User: What surface of the target does this antibody Fv cover? The target is acyl carrier protein from Desulfitobacterium hafniense.

Target: MSVFDKVKSIVVDQLGVEEDEITLETTFADLNADSLDIVELIMALEEEFDLDIPDEDAEKIRNVGDAVNYIKENQ

Starting design: VH: QVQLVQSGAEVKKPGASVKVSCKAFGYTFTSNQMHWVRQAPGQGLEWVGWISPLFGKTNYAQKFQGRVTMTRDTSISTAYMELSRLRSDDTAVYYCARLSYYYDGFDIWGQGTMVTVSS VL: DIQMTQSPSSVSASVGDRVTIACRASESVSNELNWYQQRPGKAPQLLIYAASNLHSGVPSRFSGSGSGTDFTLTINSLQPEDFATYYCQQIYSLPLTFGGGTKLEIK

In silico complex, binder last:
């Protein structure tokens, strides 16, 4: 599975959304995620990819593509 | 339309520095890594490094470590590559290329910037 | 670093011919192997990604195969626009590396 496919799966699980609606450009705001949802999503990404995402980078992650970017740059 | 537009040709003397720009159009600049690849006249392609426009992180080929600096200005969707202490074997066309996360390949390239280092 | 070796370095062929270009990696790159086409005086263009997938708009006469260390690019029924230089690239590990290129010329 690609990093994008794994991130998409996590977003589906965490936010309860349809997989076929998610692209790299899909914002978490478009998926009606609140601030708690975003924190939980970041934690799920950290766990899946065995990463630490500093708060300053986490605040820049606003869409699916931003998450994929961070993961690919830090693996 | 998606494209990368690079700054014009440069002629430099050995020991100088050059800074090449690469402006992105038609897509969100912060969505993709920007890579730099060079090609000496009549020769093959050589990877120089990448920059993350969103996070500012860089990675350089060992050969260029200490001589290359990649930066970006997200407010104008522009990436930069600066190469210092130029020598004649740095004469090449320098390309910027966007990494596609859909393909894991360089799907959009700039037109190239010829840098000539003449002794 | 992973060394990418292309062969042949050049090939002469006629319109309608079938051409096969080889690319060998010094260690396994899985399927993380791309092919680029570069016409004279132009930037490279992505042709094939993940060893065998055609990039958008690439004609079906192009195909890629292989995994691990041995890869091939095949062009069936050459057209005039196919006379160019072809590069393989591994994207498995940093530093990213390209093959030395294969120049395809009209006979």
């Amino acid at each position: 599975m690609s990093v994008f496919d794994k991130v998409k799966s996590i977003v589906v699980d965490q936010l309860g959304v349809e997989e076929d609606e998610i692209t790299l450009e899909t914002t978490f705001a478009d998926l009606n995620a609140d601030s708690l949802d975003i924190v939980e999503l970041i934690m799920a990404l950290e766990e899946e990819f065995d990463l630490d995402i500093p708060d300053e980078d986490a605040e820049k992650i606003r869409n699916v593509g931003d998450a994929v970017n961070y993961i690919k740059e830090n693996q | 339309q998606v494209q990368l537009v690079q700054s014009g040709a440069e002629v430099k003397k050995p020991g100088a520095s050059v800074k090449v720009s690469c402006k992105a159009f038609g897509y969100t600049f912060t969505s993709n890594q920007m890579h730099w690849v060079r090609q000496a006249p009549g020769q093959g392609l050589e990877w120089v490094g990448w920059i993350s426009p969103l996070f500012g992180k860089t990675n350089y080929a060992q050969k260029f470590q200490g001589r290359v600096t990649m930066t970006r200005d997200t407010s104008i969707s522009t990436a930069y590559m600066e190469l210092s202490r130029l020598r004649s074997d740095d004469t090449a066309v320098y390309y910027c290329a966007r990494l596609s996360y859909y393909y894991d390949g360089f799907d959009i390239w700039g037109q190239g910037t010829m840098v000539t280092v003449s002794s | 670093d992973i060394q990418m070796t292309q062969s042949p370095s050049s090939v002469s062929a006629s319109v309608g011919d079938r051409v096969t270009i080889a690319c060998r990696a010094s260690e396994s790159v899985s399927n993380e192997l791309n092919w680029y086409q570069q016409r004279p005086g132009k930037a490279p263009q992505l042709l094939i990604y993940a060893a065998s997938n055609l990039h958008s708009g690439v004609p079906s006469r192009f195909s890629g195969s292989g995994s691990g260390t041995d890869f091939t690019l095949t062009i069936n029924s050459l057209q005039p626009e196919d006379f160019a230089t072809y590069y393989c690239q591994q994207i498995y590990s940093l530093p990213l590396t390209f093959g030395g290129g294969t120049k395809l010329e009209i006979k």

Expert: Mainly a helical patch from target Asp57 to Asn74, plus the loop at Leu24. Heavy Phe55 lies against target Ile61 and Tyr70, several heavy residues surround target Glu73, and heavy Tyr102 reaches the loop. Numbering is sequential along each chain. All structures and binding outcomes here come from computation, not experiment. Each trial is compared with the template, the best design so far.

User: What's the binding outcome of heavy serine 31 to threonine with heavy tyrosine 102 to glutamate?

Expert: A predicted reduction. Heavy Ser31 hydrogen-bonds to target Asn69 through its backbone, while heavy Tyr102 rests on target Phe4 and Leu24. The variant has no reliable pose. Glutamate probably suits those hydrophobic residues poorly, though neither mutation is isolated.

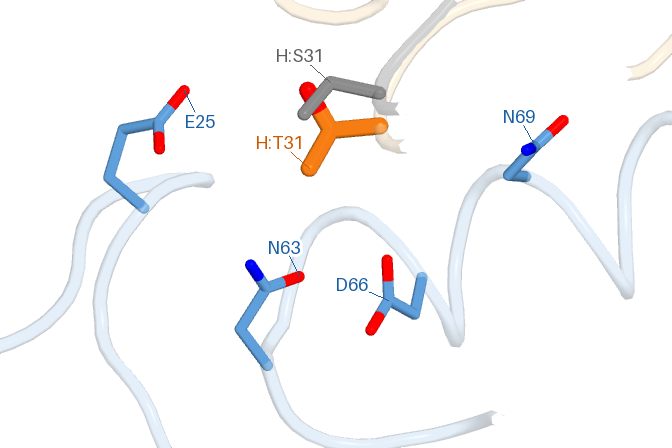
Heavy serine 31 to threonine, old side chain gray and new orange, with target residues including Asp66 and Asn69 in blue. In every panel, a dashed line is a polar contact in that particular model; the text follows the consensus of the predictions, so the two can differ.

User: What's your verdict on heavy glutamine 33 to leucine with heavy leucine 54 to asparagine: help, hindrance or neither?

Expert: A hindrance, as modelled. Heavy Gln33 touches target Glu73, and heavy Leu54 lies against target Lys60 and Asp66. The variant cannot be placed with confidence. A greasy group beside an acid, or lost packing at heavy 54, could be responsible.

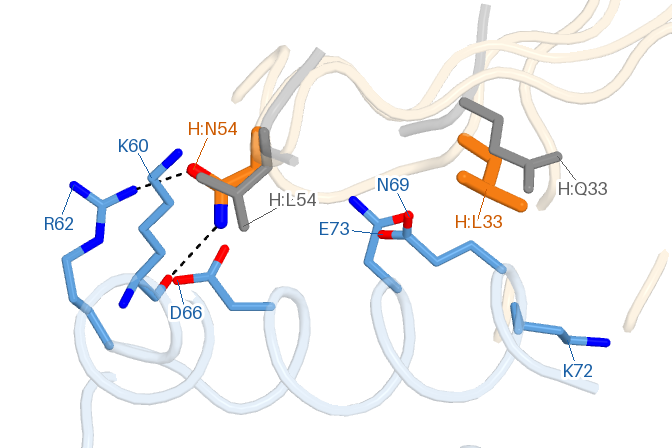
Heavy leucine 54 to asparagine and glutamine 33 to leucine, with target Lys60, Asp66 and Glu73.

User: Would heavy asparagine 32 to leucine with heavy phenylalanine 55 to methionine disrupt binding?

Expert: Yes, predicted binding weakens. Heavy Asn32 only grazes target Asn69, whereas heavy Phe55 nestles among target Asp57, Lys60, Ile61, Asn69 and Tyr70. The new contacts are uncertain, but flexible methionine may replace a flat ring poorly.

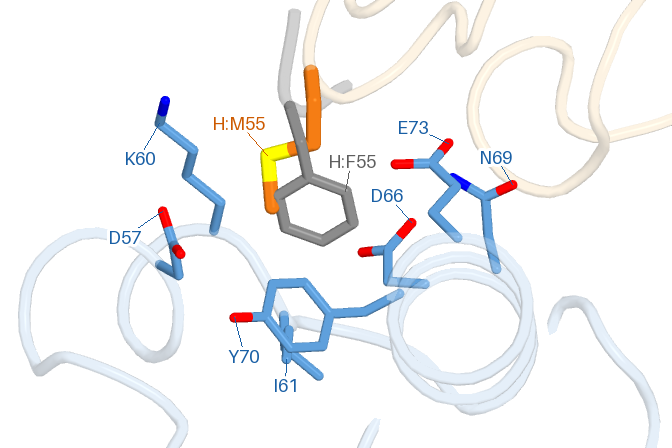
Heavy phenylalanine 55 to methionine, with target Lys60, Ile61 and Tyr70.

User: What comes of heavy glutamine 33 to histidine?

Expert: A reduction in predicted binding. Glutamine leans on target Glu73, and no dependable pose emerges with histidine. Its stiffer, mostly neutral ring may fit less well against that acid.

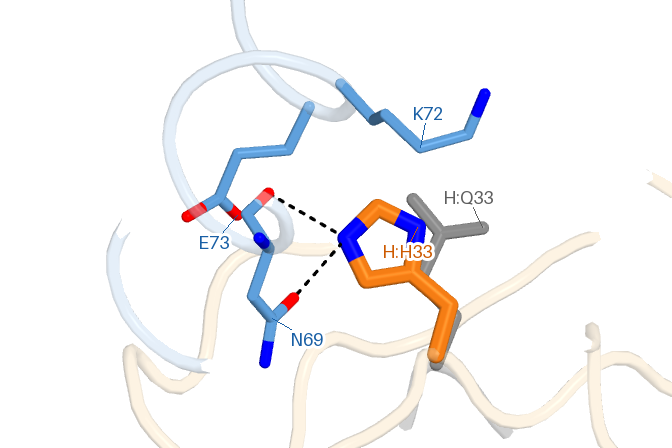
Heavy glutamine 33 to histidine, with target Lys72 and Glu73.

User: Does heavy phenylalanine 55 to arginine help or hinder?

Expert: It is predicted to hinder. The ring that meets target Ile61 and Tyr70 is gone, and the binding geometry becomes uncertain. A positive charge plausibly suits this partly hydrophobic site badly, especially beside target Lys60.

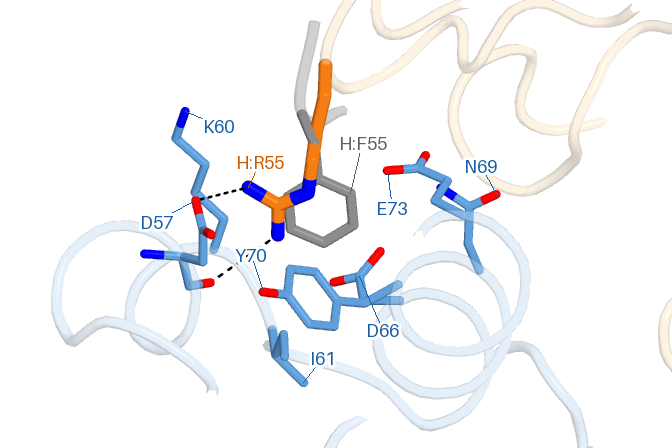
Heavy phenylalanine 55 to arginine, with target Asp57, Lys60 and Tyr70.

User: Would heavy phenylalanine 55 to asparagine with heavy lysine 57 to asparagine disrupt binding?

Expert: Yes, modelled binding suffers. Besides the ring, this removes heavy Lys57, which hydrogen-bonds to target Asn74 and the backbone of Glu73. Short asparagines may reach neither site, though there is no trustworthy pose to confirm it.

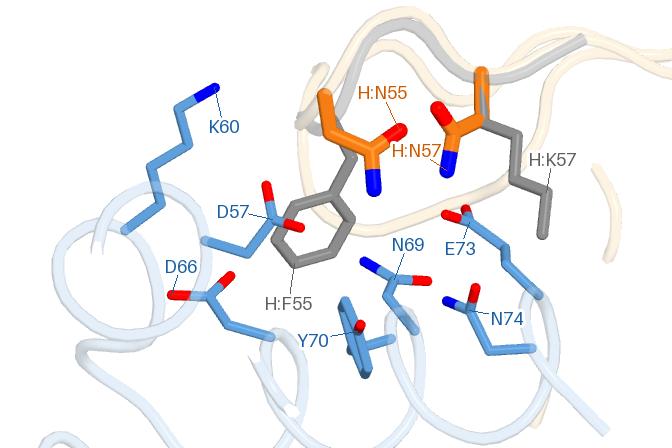
Heavy phenylalanine 55 to asparagine and lysine 57 to asparagine, overlaid on the template's pose, with target Tyr70, Glu73 and Asn74.

User: What's the outcome of heavy glutamine 33 to arginine?

Expert: A predicted improvement, and this becomes the template. Like glutamine, heavy Arg33 lies against target Glu73, while heavy Phe55 loses its contact with target Asn69. A long, positive side chain probably complements the acid better than glutamine, histidine or leucine does.

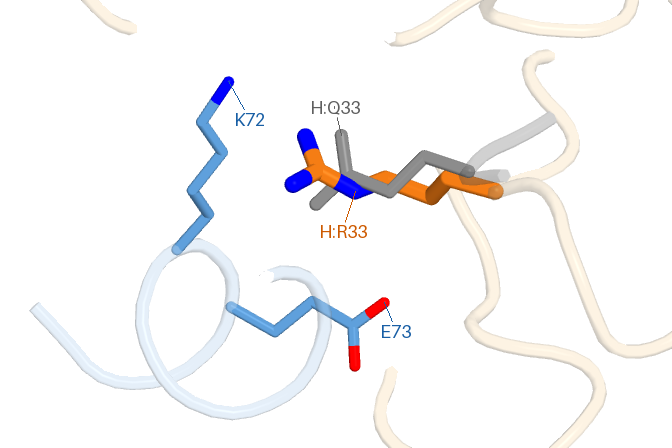
Heavy glutamine 33 to arginine, with target Lys72 and Glu73.

User: Your verdict on heavy phenylalanine 55 to serine with heavy serine 100 to threonine?

Expert: A large predicted hindrance. Heavy Ser100 has no lasting target contact, so suspicion falls on heavy 55, where serine seems too small to cover target Ile61 and Tyr70. With paired mutations and an unsettled pose, that remains an inference.

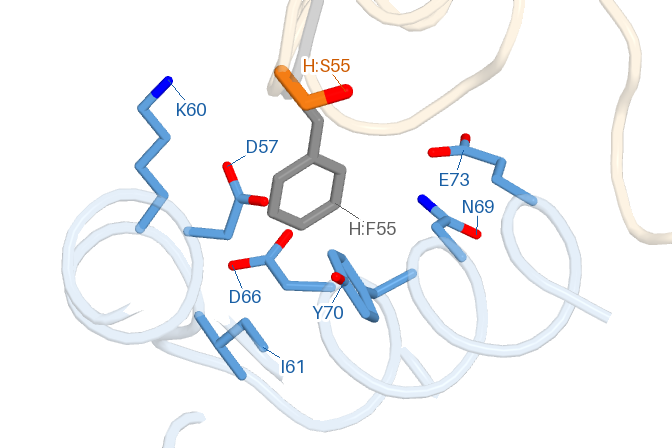
Heavy phenylalanine 55 to serine, overlaid on the template's pose, with target Ile61 and Tyr70.

User: Would heavy leucine 54 to lysine with light asparagine 31 to aspartate disrupt binding?

Expert: Yes, severely, in the prediction. Light Asn31 makes no steady contact, but heavy Leu54 touches target Lys60 and Asp66. The variant's placement is unclear; repulsion from target Lys60 might outweigh any attraction to Asp66.

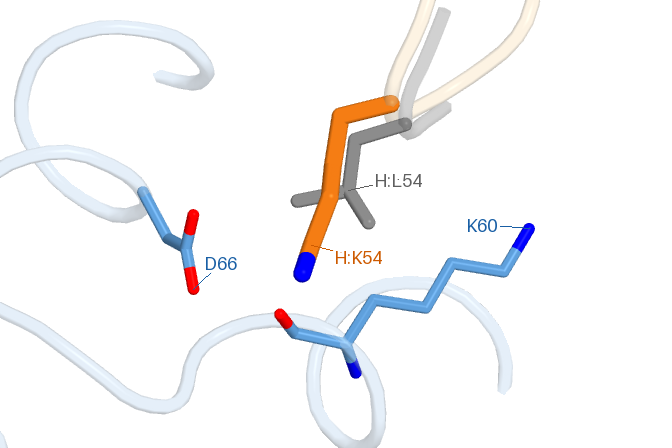
Heavy leucine 54 to lysine, with target Lys60 and Asp66.

User: What does heavy phenylalanine 55 to tyrosine do to binding?

Expert: It sharply reduces predicted binding. Phenylalanine fits among target Asp57, Lys60, Ile61 and Tyr70, yet adding just a hydroxyl leaves no convincing pose. The site may lack room for that group, or a hydrogen-bond partner to repay burying it.

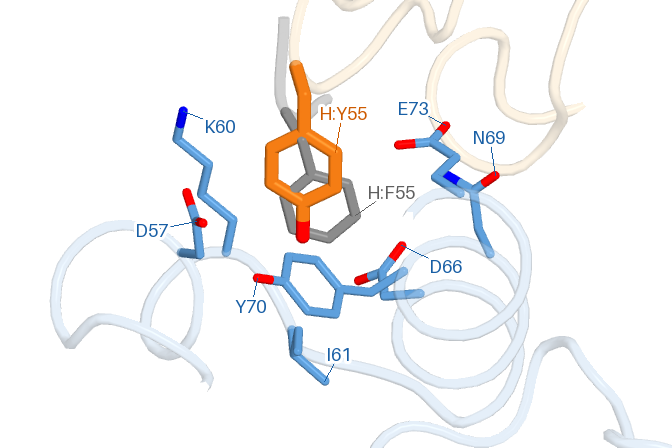
Heavy phenylalanine 55 to tyrosine, with target Asp57, Ile61 and Tyr70.

User: Is heavy arginine 33 to leucine with heavy leucine 54 to lysine a help, a hindrance or neither?

Expert: A major hindrance, as computed. The pair removes the positive charge beside target Glu73 and adds one near target Lys60. Either could hurt, and the new contacts cannot be resolved.

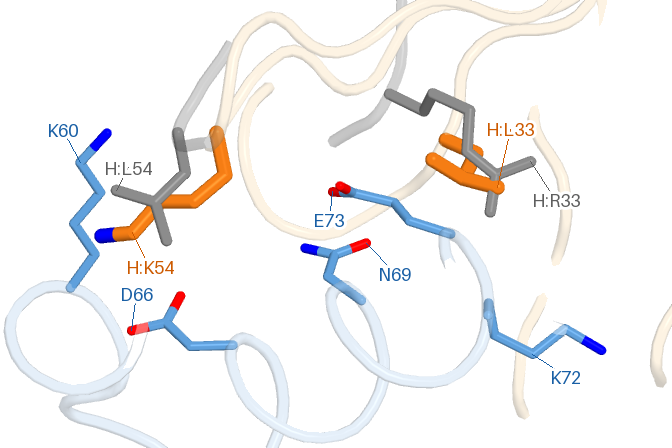
Heavy leucine 54 to lysine and arginine 33 to leucine, with target Lys60 and Glu73.

User: Would heavy phenylalanine 55 to valine disrupt binding?

Expert: Yes, expected binding falls steeply. No reliable pose remains, and short, branched valine probably cannot span target Ile61 and Tyr70 as the ring does. Hydrophobicity alone seems insufficient here.

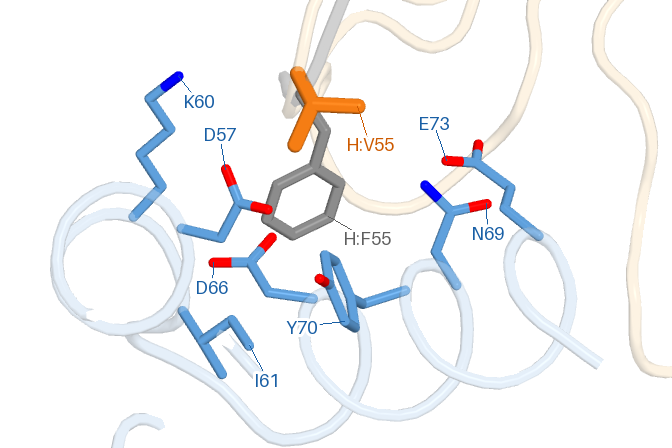
Heavy phenylalanine 55 to valine, with target Ile61 and Tyr70.

User: What's the outcome of heavy serine 100 to asparagine with light serine 30 to aspartate?

Expert: A large predicted improvement, and both join heavy Arg33 in the template. Neither position steadily touches the target, before or after. However, neighbouring heavy Tyr101 gains a hydrogen bond to the backbone of target Leu24 and packing against Glu25 and Gly65, while heavy Lys57 loses its hydrogen bond to target Asn74. The CDR-H3 loop may settle differently, but neither mutation can take the credit alone.

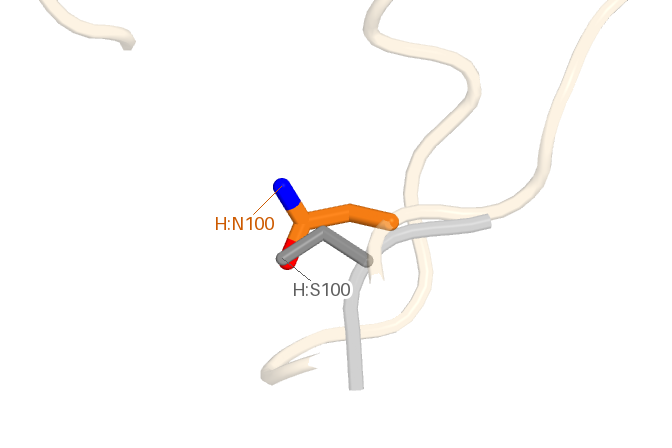
Heavy serine 100 to asparagine, with no target residue close enough to draw.

User: Your verdict on heavy tyrosine 101 to aspartate?

Expert: A strong predicted hindrance. Tyrosine's contacts with target Leu24, Glu25 and Gly65 give way to a hydrogen bond from the aspartate's backbone to target Lys72. Heavy Arg33 also loses the salt bridge it makes with target Glu73 in this template. Heavy Lys57 and Tyr102 gain hydrogen bonds, apparently too little to compensate.

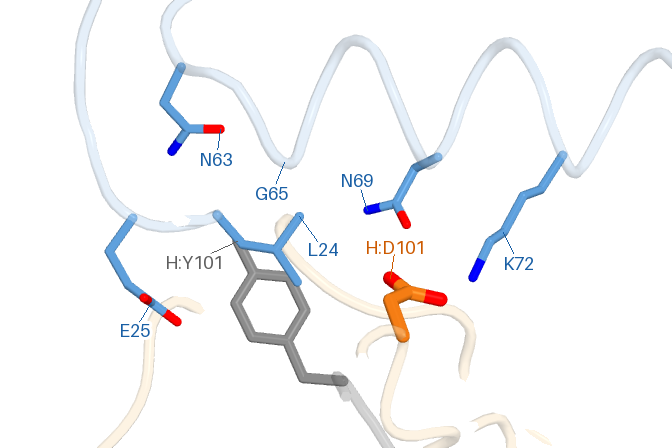
Heavy tyrosine 101 to aspartate, with target Leu24, Glu25, Gly65 and Lys72.

User: Would heavy tyrosine 101 to phenylalanine disrupt binding?

Expert: Yes, predicted binding drops, though less than with aspartate. The ring still meets target Leu24 and Gly65, but loses the Glu25 contact and the hydrogen bond to the Leu24 backbone. This suggests that ring and hydroxyl both contribute.

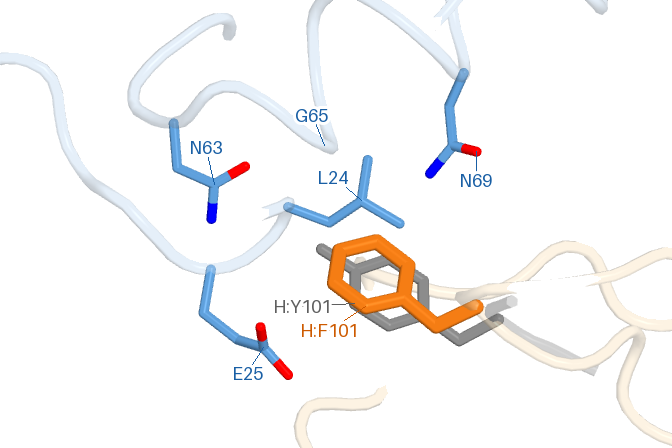
Heavy tyrosine 101 to phenylalanine, with target Leu24, Glu25 and Gly65.

User: What results from heavy phenylalanine 55 to tyrosine with heavy tyrosine 101 to aspartate?

Expert: A large reduction in modelled binding. The pose is uncertain, but each mutation also hurts alone, so packing probably suffers around both target Ile61 and target Leu24.

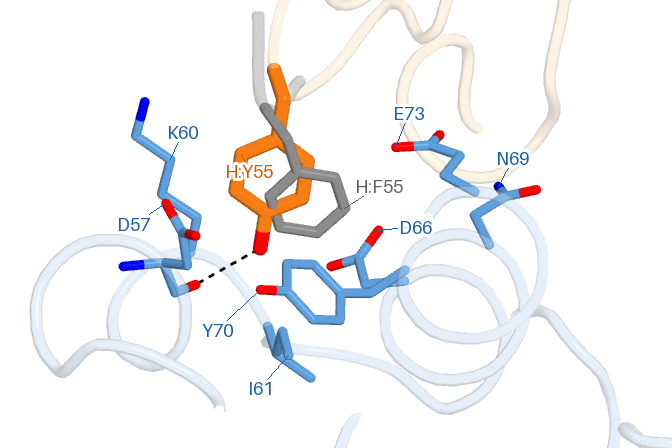
Heavy phenylalanine 55 to tyrosine, with target Lys60, Ile61 and Tyr70.

User: Does heavy serine 52 to aspartate with heavy leucine 54 to tyrosine help or hinder?

Expert: It is predicted to hinder greatly. Heavy Ser52 hydrogen-bonds to target Glu73, which aspartate would likely repel, and tyrosine may crowd leucine's place against target Lys60 and Asp66. No dependable structure separates these explanations.

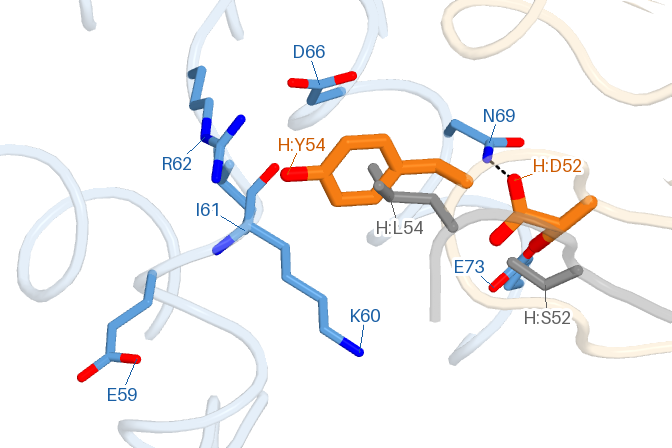
Heavy leucine 54 to tyrosine and serine 52 to aspartate, with target Lys60, Asp66 and Glu73.

User: Would heavy arginine 33 to histidine with heavy aspartate 104 to glutamine disrupt binding?

Expert: Yes, predicted binding is much weaker. Heavy Arg33 forms a salt bridge with target Glu73, while heavy Asp104 only brushes target Lys72. Losing that bridge is the likelier cause, although the mutations come together and the new pose is unresolved.

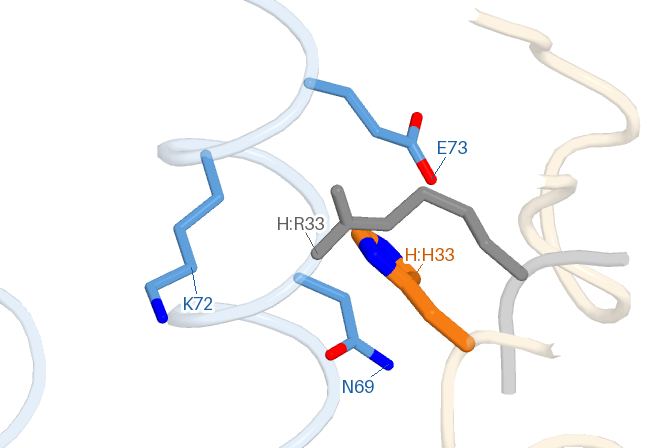
Heavy arginine 33 to histidine, with target Asn69, Lys72 and Glu73.

User: Which design is best overall?

Expert: The one carrying heavy glutamine 33 to arginine, heavy serine 100 to asparagine and light serine 30 to aspartate. It is predicted to bind far better than the start, with a confidently modelled interface.

Final design: VH: QVQLVQSGAEVKKPGASVKVSCKAFGYTFTSNRMHWVRQAPGQGLEWVGWISPLFGKTNYAQKFQGRVTMTRDTSISTAYMELSRLRSDDTAVYYCARLNYYYDGFDIWGQGTMVTVSS VL: DIQMTQSPSSVSASVGDRVTIACRASESVDNELNWYQQRPGKAPQLLIYAASNLHSGVPSRFSGSGSGTDFTLTINSLQPEDFATYYCQQIYSLPLTFGGGTKLEIK

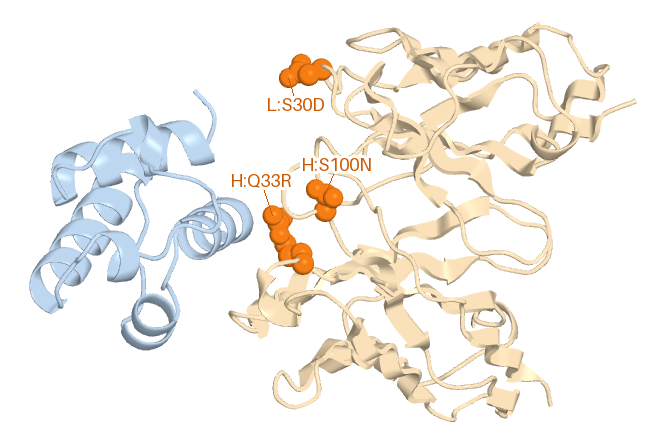
The final complex, target pale blue and binder pale orange, with side chains that differ from the start as orange spheres.

User: What does this target want from a binder?

Expert: The predictions favor phenylalanine at heavy 55, against target Ile61 and Tyr70; arginine, valine and even tyrosine each do worse. At heavy 101 they favor tyrosine, whose hydroxyl appears to find a partner in the backbone of target Leu24. Around target Glu73 they favor a long positive side chain at heavy 33, alongside heavy Ser52 as a small hydrogen-bond donor and packing from heavy Trp50, which no trial varies.

They also favor keeping heavy Asn100 and light Asp30 together, although neither steadily touches the target. Heavy Ser52, Leu54, Lys57 and Tyr102 look worth retaining, on the weaker evidence of paired mutations. The changes to avoid appear to be shrinking the aromatic anchors, placing an acid beside target Glu73, and adding positive charge near target Lys60, which already lies close to heavy Arg72.